Mutating an antibody Fv against a Fulvivirga phosphoribosylpyrophosphate synthetase

The chemical problem at this site was that charged and greasy side chains lay close together across helices, strands and loops. A binder had to cover the hydrophobic parts without stranding charges or backbone groups that would otherwise bond to water. The target was phosphoribosylpyrophosphate synthetase from Fulvivirga, possibly just one domain of it. All structures and binding effects here were inferred by computation, and none was observed experimentally.

Target sequence: MSKHDLHTVVEVLNTLKKEGFKDDFEFSNHSLKRVGQSKPYKVSEVEVVDEFRFEGETNPSDSSILYALKTEDGKKGTLIDSYGPQSNVELQNFIKEAS

Starting Fv: VH: QVQLVQSGAEVKKPGSSVKVSCKASGYDLAYRNLHWVRQAPGQGLEWIGYILASVGLTEYNQKFKDKATITADESTNTAYMELSSLRSEDTAVYYCARLTLKSSYWGQGTLVTVSS VL: DIQMTQSPSTLSASVGDRVTITCSASSSVNWIHWYQQKPGKAPKLLIYTTDKLQSGVPARFSGSGSGTEFTLTISSLQPDDFATYYCHQRFYLPFTFGQGTKVEVK

In silico complex, binder last:
């Protein structure tokens, strides 16, 4: 992620936090979880509220997608993924099915 | 409920510019992407770009980078698109749209006609 | 840029026909959307993320596909379905539409 893209990502994250999207989500070990928590979320428990795309200035592999998520247990937060050849296929399938 | 209301039709001479407005209601456009799409007469849809006003982020289709300028006024919840150096091939209906993974909301479209 | 190519460009059909429209992407995309447009109106979303039906869209519409090849199917064409259909990808910038498929009365 270029220096410019990282600054823009931080600005979008801060804006979303003001709207109550305060949790950080991660996709690891084949499941969606809040950072620091062990509870996995099922596809049916997650709503994708919005997405934001950040394209690298010179290299498409530096591009990323930020998802704004809501969960059935009332959590709101964000998840960052890369796209292009380096994208996380399992996560993208999760996002497709959660939509 | 989300609504997008655009400014009225425009007839312009070549070489001039035009600014189309898109007033949003039912959500705060500052925190959500707003897209612009054009459709020339009898032709298909072309994506122009989007804006995320709260952070000043714009993305443009390279085809329109030197033609279109997308801005927003957060205090009036209104997006704008300015087309510069108008030519006859810029004649089209211009739409603003809120596009998400599972929904779309479109303005009614603004016809811009460029003729001498 | 990812080119989206629809086939056919124009399709003549009768009420009751099964209609199939294809959309081919110049390189792989994870999903696409299908829009319907009638003259003088803004596009209307029919199918999102390849195969999910938008609220209020009749069940005769369905979508399928993956990678570079996607299909919109109308199982039994109705008078309200004569329109132009567009596939659309918003996975890679710039976002792109297919050229459109006009479904018209035979």
């Amino acid at each position: 992620m270029s220096k410019h893209d990282l600054h823009t990502v931080v600005e979008v994250l801060n804006t979303l936090k003001k709207e109550g999207f305060k949790d950080d989500f991660e996709f690891s070990n084949h499941s969606l979880k809040r950072v620091g928590q062990s509870k996995p979320y099922k596809v049916s428990e997650v709503e994708v509220v919005d997405e934001f795309r950040f394209e690298g200035e010179t290299n498409p592999s530096d591009s990323s997608i930020l998802y704004a998520l809501k969960t059935e247990d009332g959590k709101k937060g964000t998840l960052i993924d890369s796209y292009g050849p380096q994208s996380n296929v399992e996560l993208q399938n999760f996002i497709k099915e959660a939509s | 409920q989300v609504q997008l209301v655009q400014s009225g039709a425009e007839v312009k001479k070549p070489g001039s510019s035009v600014k189309v407005s898109c007033k949003a209601s039912g959500y705060d456009l500052a925190y959500r992407n707003l897209h612009w799409v054009r459709q020339a007469p009898g032709q298909g849809l072309e994506w122009i770009g989007y804006i995320l006003a709260s952070v000043g982020l714009t993305e443009y289709n390279q085809k329109f980078k030197d033609k279109a300028t997308i801005t927003a006024d957060e205090s009036t919840n209104t997006a704008y698109m300015e087309l510069s150096s108008l030519r006859s091939e810029d004649t089209a209906v211009y739409y603003c749209a809120r596009l998400t993974l599972k929904s779309s909301y479109w303005g009614q479209g603004t016809l811009v006609t460029v003729s001498s | 840029d990812i080119q989206m190519t629809q086939s056919p460009s124009t399709l003549s059909a009768s009420v009751g026909d099964r209609v199939t429209i294809t959309c081919s992407a110049s390189s792989s995309v994870n999903w696409i959307h299908w829009y319907q447009q009638k003259p003088g109106k803004a596009p209307k979303l029919l199918i999102y993320t390849t195969d999910k039906l938008q609220s209020g869209v009749p069940a005769r519409f369905s979508g399928s596909g993956s990678g570079t090849e996607f299909t919109l199917t109308i199982s039994s064409l109705q008078p309200d379905d004569f329109a132009t259909y567009y596939c659309h990808q918003r996975f890679y910038l710039p976002f792109t539409f297919g050229q459109g498929t006009k479904v018209e009365v035979k």

Numbering runs sequentially along each chain, and binder residues are marked heavy or light. The starting Fv served as the first lead.

1. Introducing heavy L57S lowered the predicted affinity. This CDR-H2 leucine had packed against target T8 on a helix, and with serine the complex could not be placed reliably. A small polar group was probably a poor substitute for that hydrophobic cover.

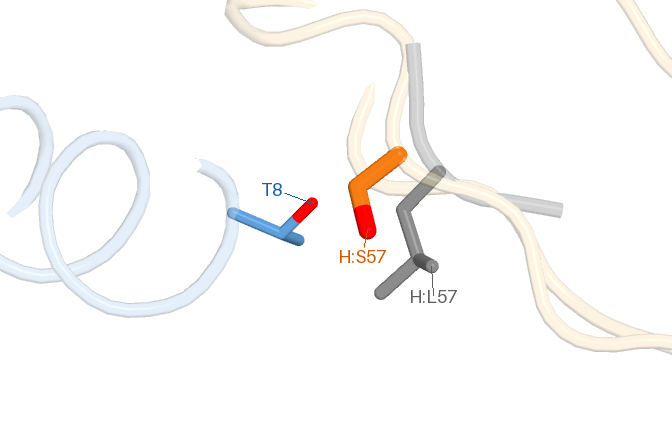
Heavy L57S beside target T8, with the old side chain gray, the new one orange and target residues blue, as in all the close-ups. Here and below, any dashes link polar atoms that lie close in one sampled model; the text goes by what most predictions agree on, which may be fewer bonds.

2. The light I32V design came out as affinity-preserving in the model. Neither residue made steady target contact from this CDR-L1 position, although heavy L101 lost its packing on target E51. The mutation was not kept.

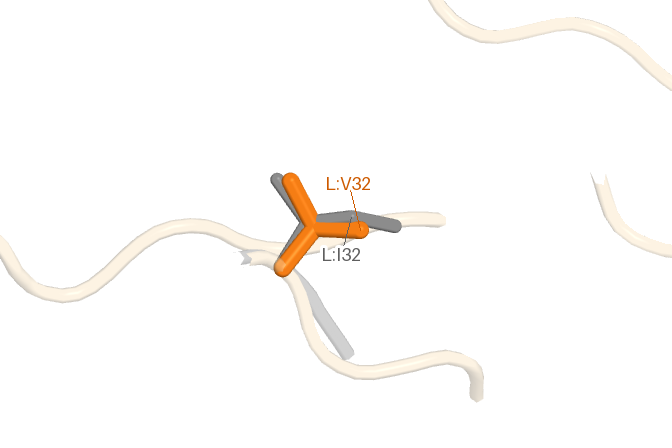
Light I32V, with no target residue close enough to draw.

3. Light R90W with light F91Q gave a predicted affinity loss. Both original CDR-L3 residues had hydrogen-bonded through their backbones to target R53, and light F91 had also packed on target I65 and Y83. The design had no trustworthy pose, and either the added bulk or the missing phenyl ring could have been responsible.

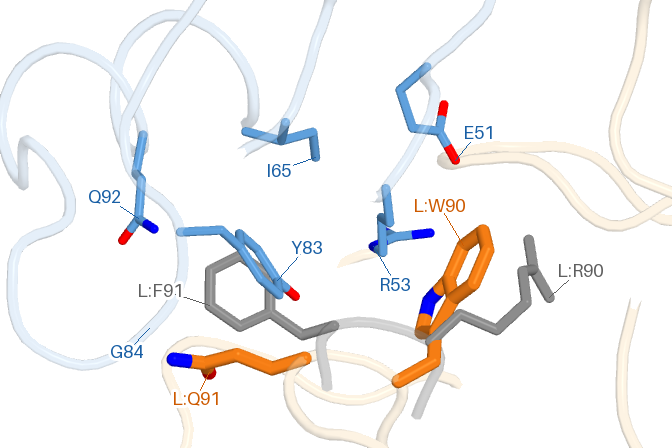
Light R90W and F91Q with target E51, R53, I65, Y83, G84 and Q92.

4. Putting heavy A53Q into the binder left its predicted affinity about the same. Alanine made no lasting contact from this spot in CDR-H2, and the longer glutamine found no partner either. The current lead stayed.

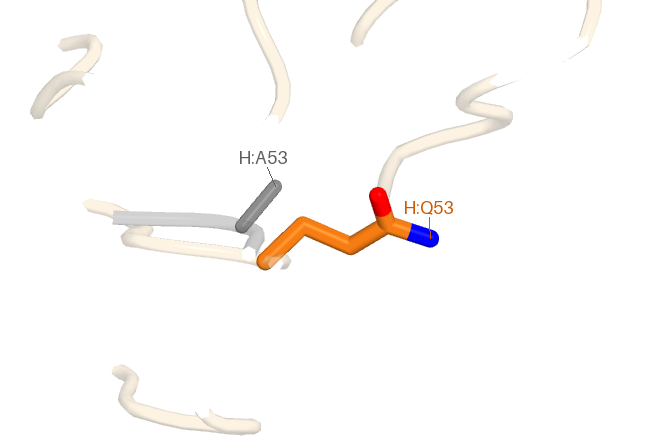
Heavy A53Q, with no target residue within drawing range.

5. The design combining heavy N33F with light F91R, Y92D and L93N was modelled as strongly affinity-lowering. Heavy N33 had only grazed target D50, E51 and F52, but the light residues had covered target I65, Y83 and E55. No dependable pose emerged. Making that CDR-L3 stretch polar plausibly removed useful packing, though the heavy mutation could also have hurt.

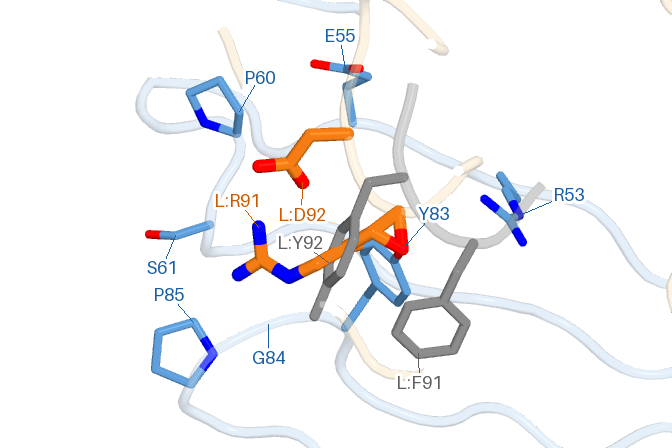
Light F91R and Y92D with target R53, E55, P60, S61, Y83, G84 and P85.

6. Light F91Q alone produced a predicted loss of affinity. The fit became uncertain, showing that this mutation could do damage without light R90W. Glutamine can offer the same backbone hydrogen bond, so the likelier deficit was the ring that had rested on target I65 and Y83.

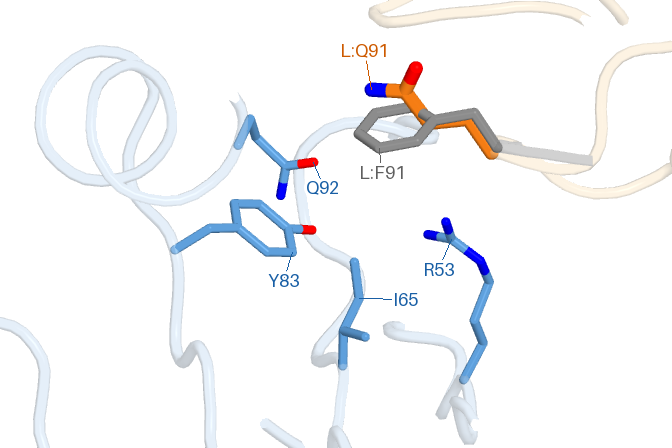
Light F91Q with target R53, I65, Y83 and Q92.

7. Introducing heavy R32E and L57T sharply lowered the computed affinity. Heavy R32 in CDR-H1 had formed salt bridges with target E19 and D50, while heavy L57 had touched target T8. The model could not settle on a pose. A carboxylate between acidic residues should be repelled, but heavy position 57 had already proved sensitive, so the charge reversal could not take all the blame.

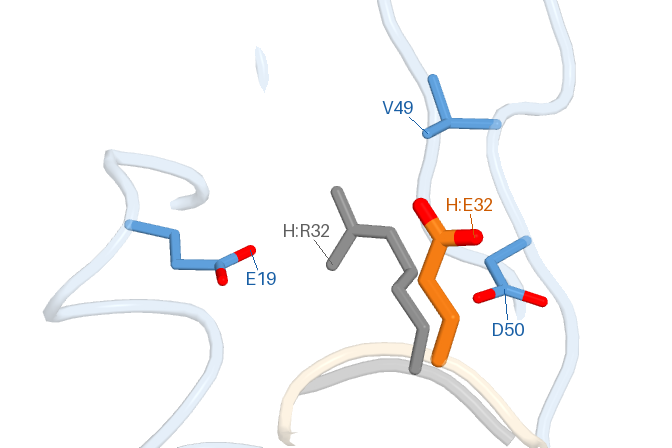
Heavy R32E with target E19, V49 and D50, the variant laid onto the earlier design's pose.

8. The design carrying heavy D28N, Y31R and N33Q plus light D51S was predicted to be affinity-enhancing. In CDR-H1, heavy R31 kept the tyrosine's packing on target T15 and turned its contact with target E19 into a salt bridge. Heavy Q33 packed on target F52, which asparagine had only brushed, while heavy position 28 stayed out of contact. Light S51 gave up a salt bridge to target K96 and heavy L57 left target T8, but light T49 and K52 gained hydrogen bonds to the backbone of target K96 and E97, respectively. A more positive binder plausibly suited this acidic surface, though no mutation was isolated. All four went into the new lead.

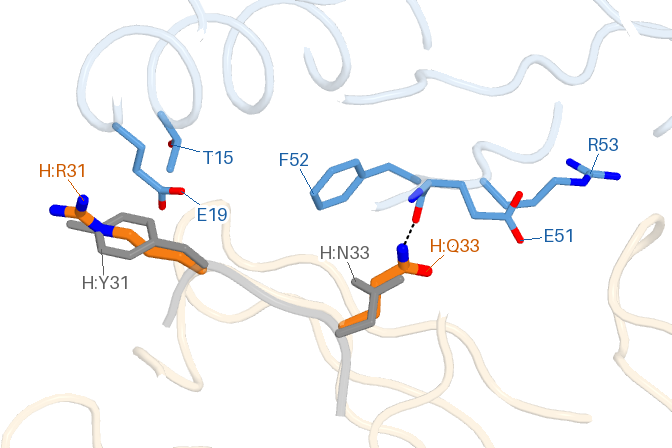
Heavy Y31R and N33Q with target T15, E19, E51, F52 and R53.

9. Light I32V, tried on the new lead, gave predicted affinity parity. Again neither side chain engaged the target steadily, and the mutation was left out.

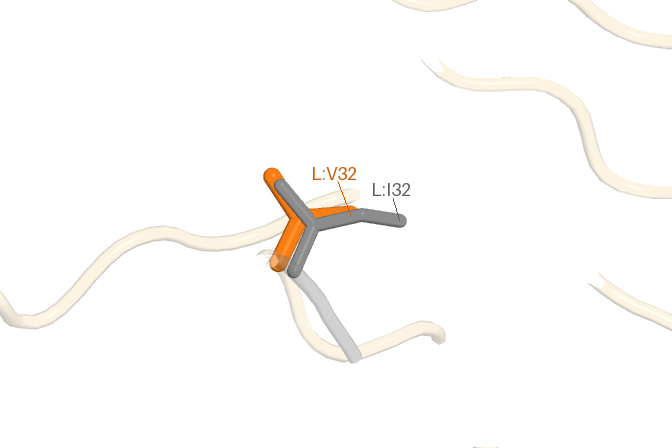
Light I32V, with no target residue near enough to show.

10. Introducing light F91W raised the predicted affinity. In the current lead, phenylalanine had packed on target Y83 and Q92. Tryptophan packed on target I65 and Q92 and kept the backbone hydrogen bond to target R53. Unlike glutamine, it preserved an aromatic face, which seemed to suit this patch. This design became the lead.

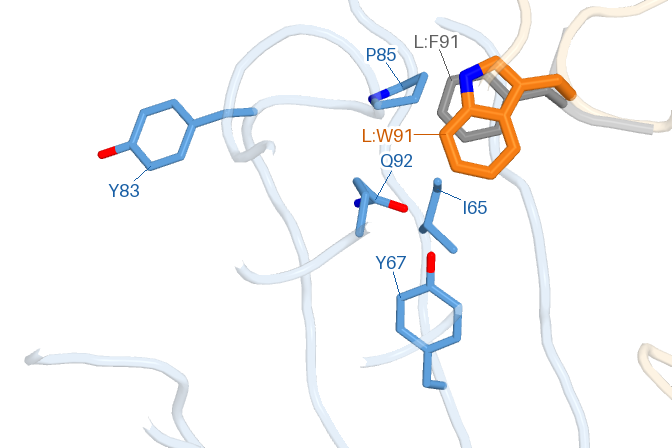
Light F91W with target I65, Y67, Y83, P85 and Q92.

11. The heavy Y50R, V55A, E59K and T100S design was modelled as strongly affinity-lowering. Heavy Y50 had hydrogen-bonded to the backbone of target R53, and heavy V55 had packed on target T8, E11 and V12. Heavy E59 had sat near the like-charged target E55, and heavy T100 had skimmed target V49 and D50. No reliable pose remained. Any relief of repulsion may have been outweighed by lost helix packing or by placing arginine near target R53.

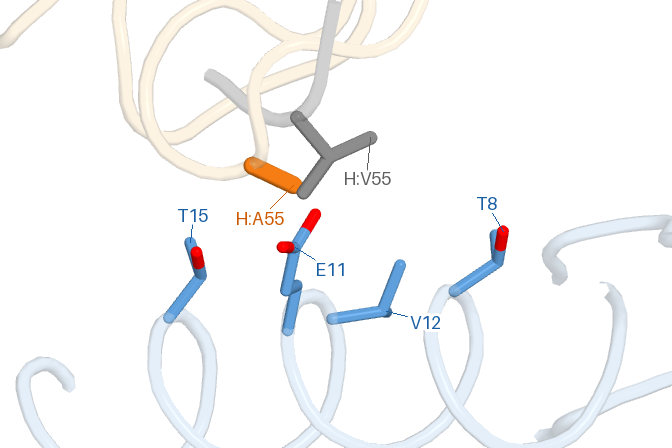
Heavy V55A with target T8, E11, V12 and T15.

12. Light I32V together with light R90N brought a predicted affinity gain. Light R90 had by now been in only marginal contact with target R53, whereas asparagine made a backbone hydrogen bond to it. Heavy L101 gained a backbone hydrogen bond to target E51, although heavy Y50 lost its bond to target R53 and heavy V55 its packing on target V12. Light V32 still made no steady contact and had been neutral alone, so R90N was the likelier contributor, perhaps by removing a positive charge near target R53. Both were carried forward.

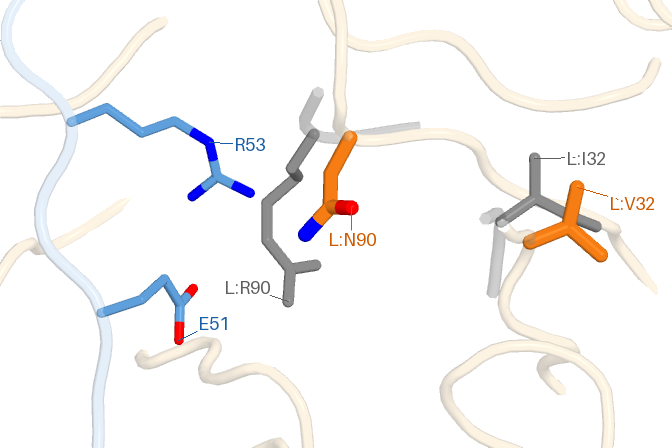
Light R90N and I32V with target E51 and R53.

13. Introducing heavy R31H and Y50K with light S51L and F95W greatly lowered the expected affinity. Heavy R31 had paired with target E19 and packed on target T15, and light F95 had lain against target R53. Heavy Y50 and light S51 had only glancing contacts with target R53 and E97, respectively. The resulting pose was too uncertain to read. Mostly neutral histidine would replace the salt bridge poorly, but that was only one possible cause.

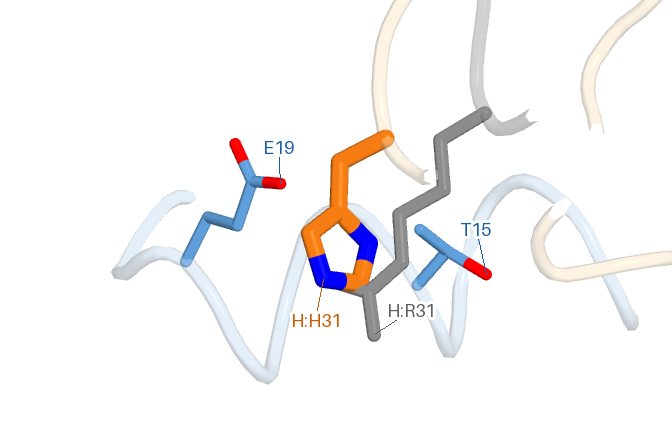
Heavy R31H with target T15 and E19.

14. The light W31Y and T49Y design was computed to be strongly affinity-lowering. Light W31 in CDR-L1 had packed on target I95 and K96, whereas its replacement hydrogen-bonded to target R53. Light Y49 in CDR-L2 took over that helix packing and reached target S99, but lacked threonine's bond to the target K96 backbone. Light K52, light W91 and heavy L101 also lost hydrogen bonds involving backbone groups. Heavy Y50, V55 and L57 regained contacts, apparently too little compensation for disturbing the fit around this helix.

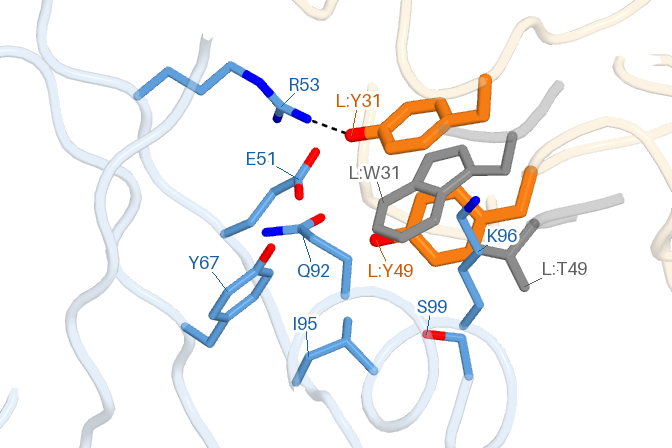
Light W31Y and T49Y with target E51, R53, Y67, Q92, I95, K96 and S99.

15. Heavy L99F with light Y48F led to a predicted affinity loss. Framework residue light Y48 had packed on target S99, and phenylalanine did not. Heavy position 99 in CDR-H3 had no steady target contact either way. Heavy R32, Y50 and V55 gained contacts, but heavy L101 lost its backbone bond to target E51 and light F95 left target R53. The bulkier heavy F99 may have shifted the loops, though the contacts did not settle the cause.

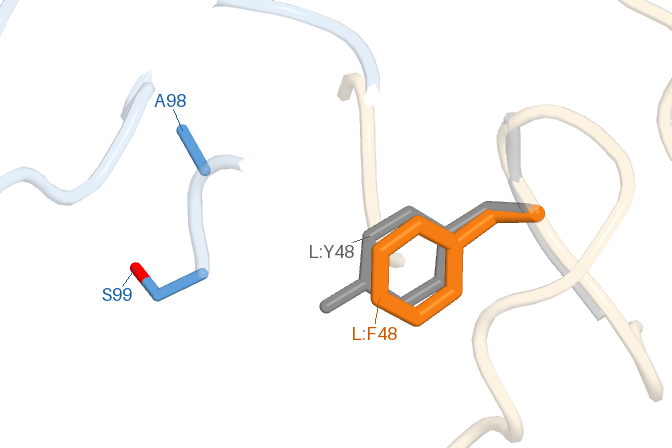
Light Y48F with target A98 and S99.

16. Introducing light W91F, a reversion, raised the predicted affinity. Phenylalanine kept the packing on target I65, Y83 and Q92 and the backbone bond to target Y83, and added one to target R53. Light N30 gained packing on target Q92, and light L93 on target R53. The opposite swap had helped in design 10, so the preferred ring may have depended on its neighbors, which now included light N90 and V32. This became the lead.

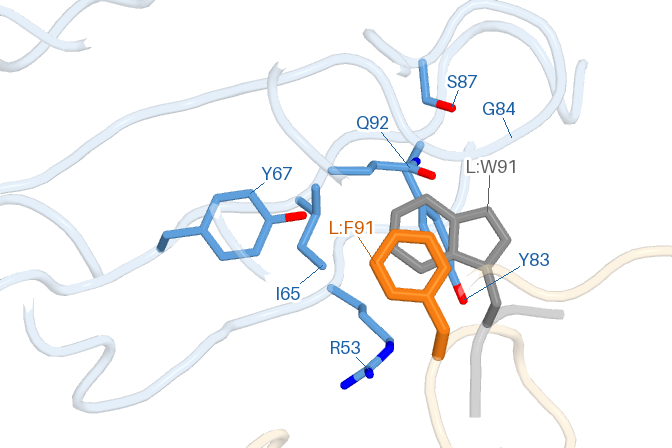
Light W91F with target R53, I65, Y67, Y83, G84, S87 and Q92.

17. The light N90I, F91L, Y92I and L93N design was modelled as affinity-lowering. Light I90 kept the backbone bond to target R53 and packed against it. However, light L91 touched only target Y83 and G84, losing its backbone bonds and its reach to target I65 and Q92. Light I92 left target Y83 and barely reached target P85, while light N93 hydrogen-bonded to target E55 but let go of target R53 and Y83. Heavy-chain hydrogen bonding shifted from target E51 toward R53. Hydrophobicity alone seemed unable to replace the aromatic rings, although these mutations were not separated.

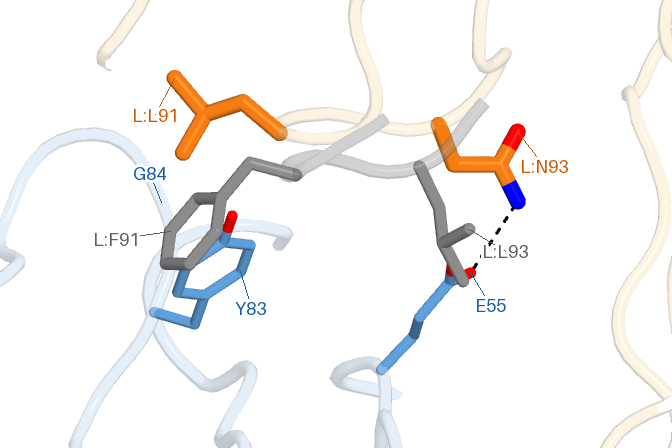
Light F91L and L93N with target E55, Y83 and G84, the old binder laid onto the new pose.

18. Light Y48D gave predicted affinity parity. The tyrosine no longer had steady target contact in this lead, and aspartate made none. Light K52 gained a bond to the target A98 backbone, while heavy R32 and light N30 lost packing on target F52 and Q92, respectively. This tolerance hinted that heavy L99F had been the problem in design 15, albeit in a different background. The current lead stayed.

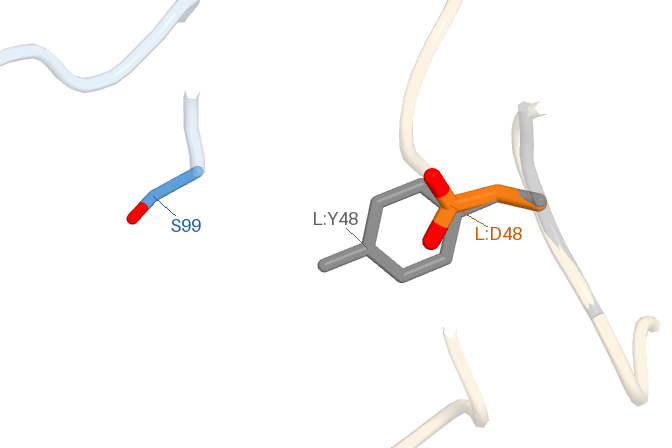
Light Y48D beside target S99.

The best overall was design 16, with a confidently modelled interface and a predicted affinity far above the start. It carried heavy D28N, Y31R and N33Q and light I32V, D51S and R90N.

Final Fv: VH: QVQLVQSGAEVKKPGSSVKVSCKASGYNLARRQLHWVRQAPGQGLEWIGYILASVGLTEYNQKFKDKATITADESTNTAYMELSSLRSEDTAVYYCARLTLKSSYWGQGTLVTVSS VL: DIQMTQSPSTLSASVGDRVTITCSASSSVNWVHWYQQKPGKAPKLLIYTTSKLQSGVPARFSGSGSGTEFTLTISSLQPDDFATYYCHQNFYLPFTFGQGTKVEVK

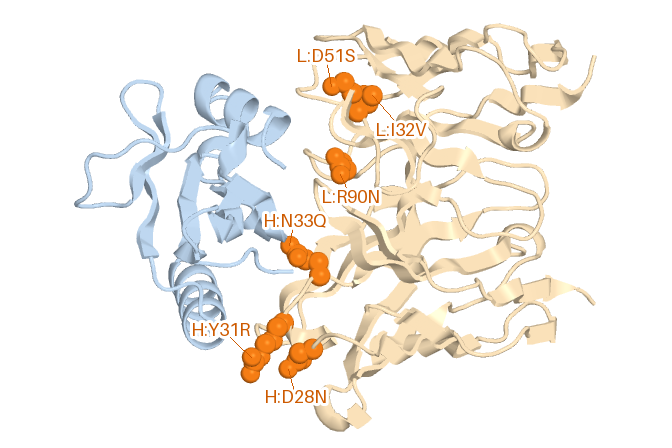
The final complex, with the target pale blue, the binder pale orange and side chains that differ from the start as orange spheres.

For this target, the predictions favored positive side chains facing the acidic patch: heavy R31 at target E19, heavy R32 at target E19 and D50, and heavy R98 at target D50. They favored hydrophobic cover from heavy V55 and L57 on and beside the first helix, and light W31 with a small polar light T49 against target I95 and K96. The clearest preference was an aromatic ring at light 91 over target I65, Y83 and Q92, with phenylalanine best in the final context. Heavy Q33, heavy L101 and light N90 supplied hydrogen bonds along the target strand at E51 and R53.

The predictions argued against polar replacements at light 91 and serine at heavy 57. Less firmly, because those mutations came in groups, they disfavored an acid at heavy 32, added positive charge near target R53, and extra bulk at light 49 or heavy 99.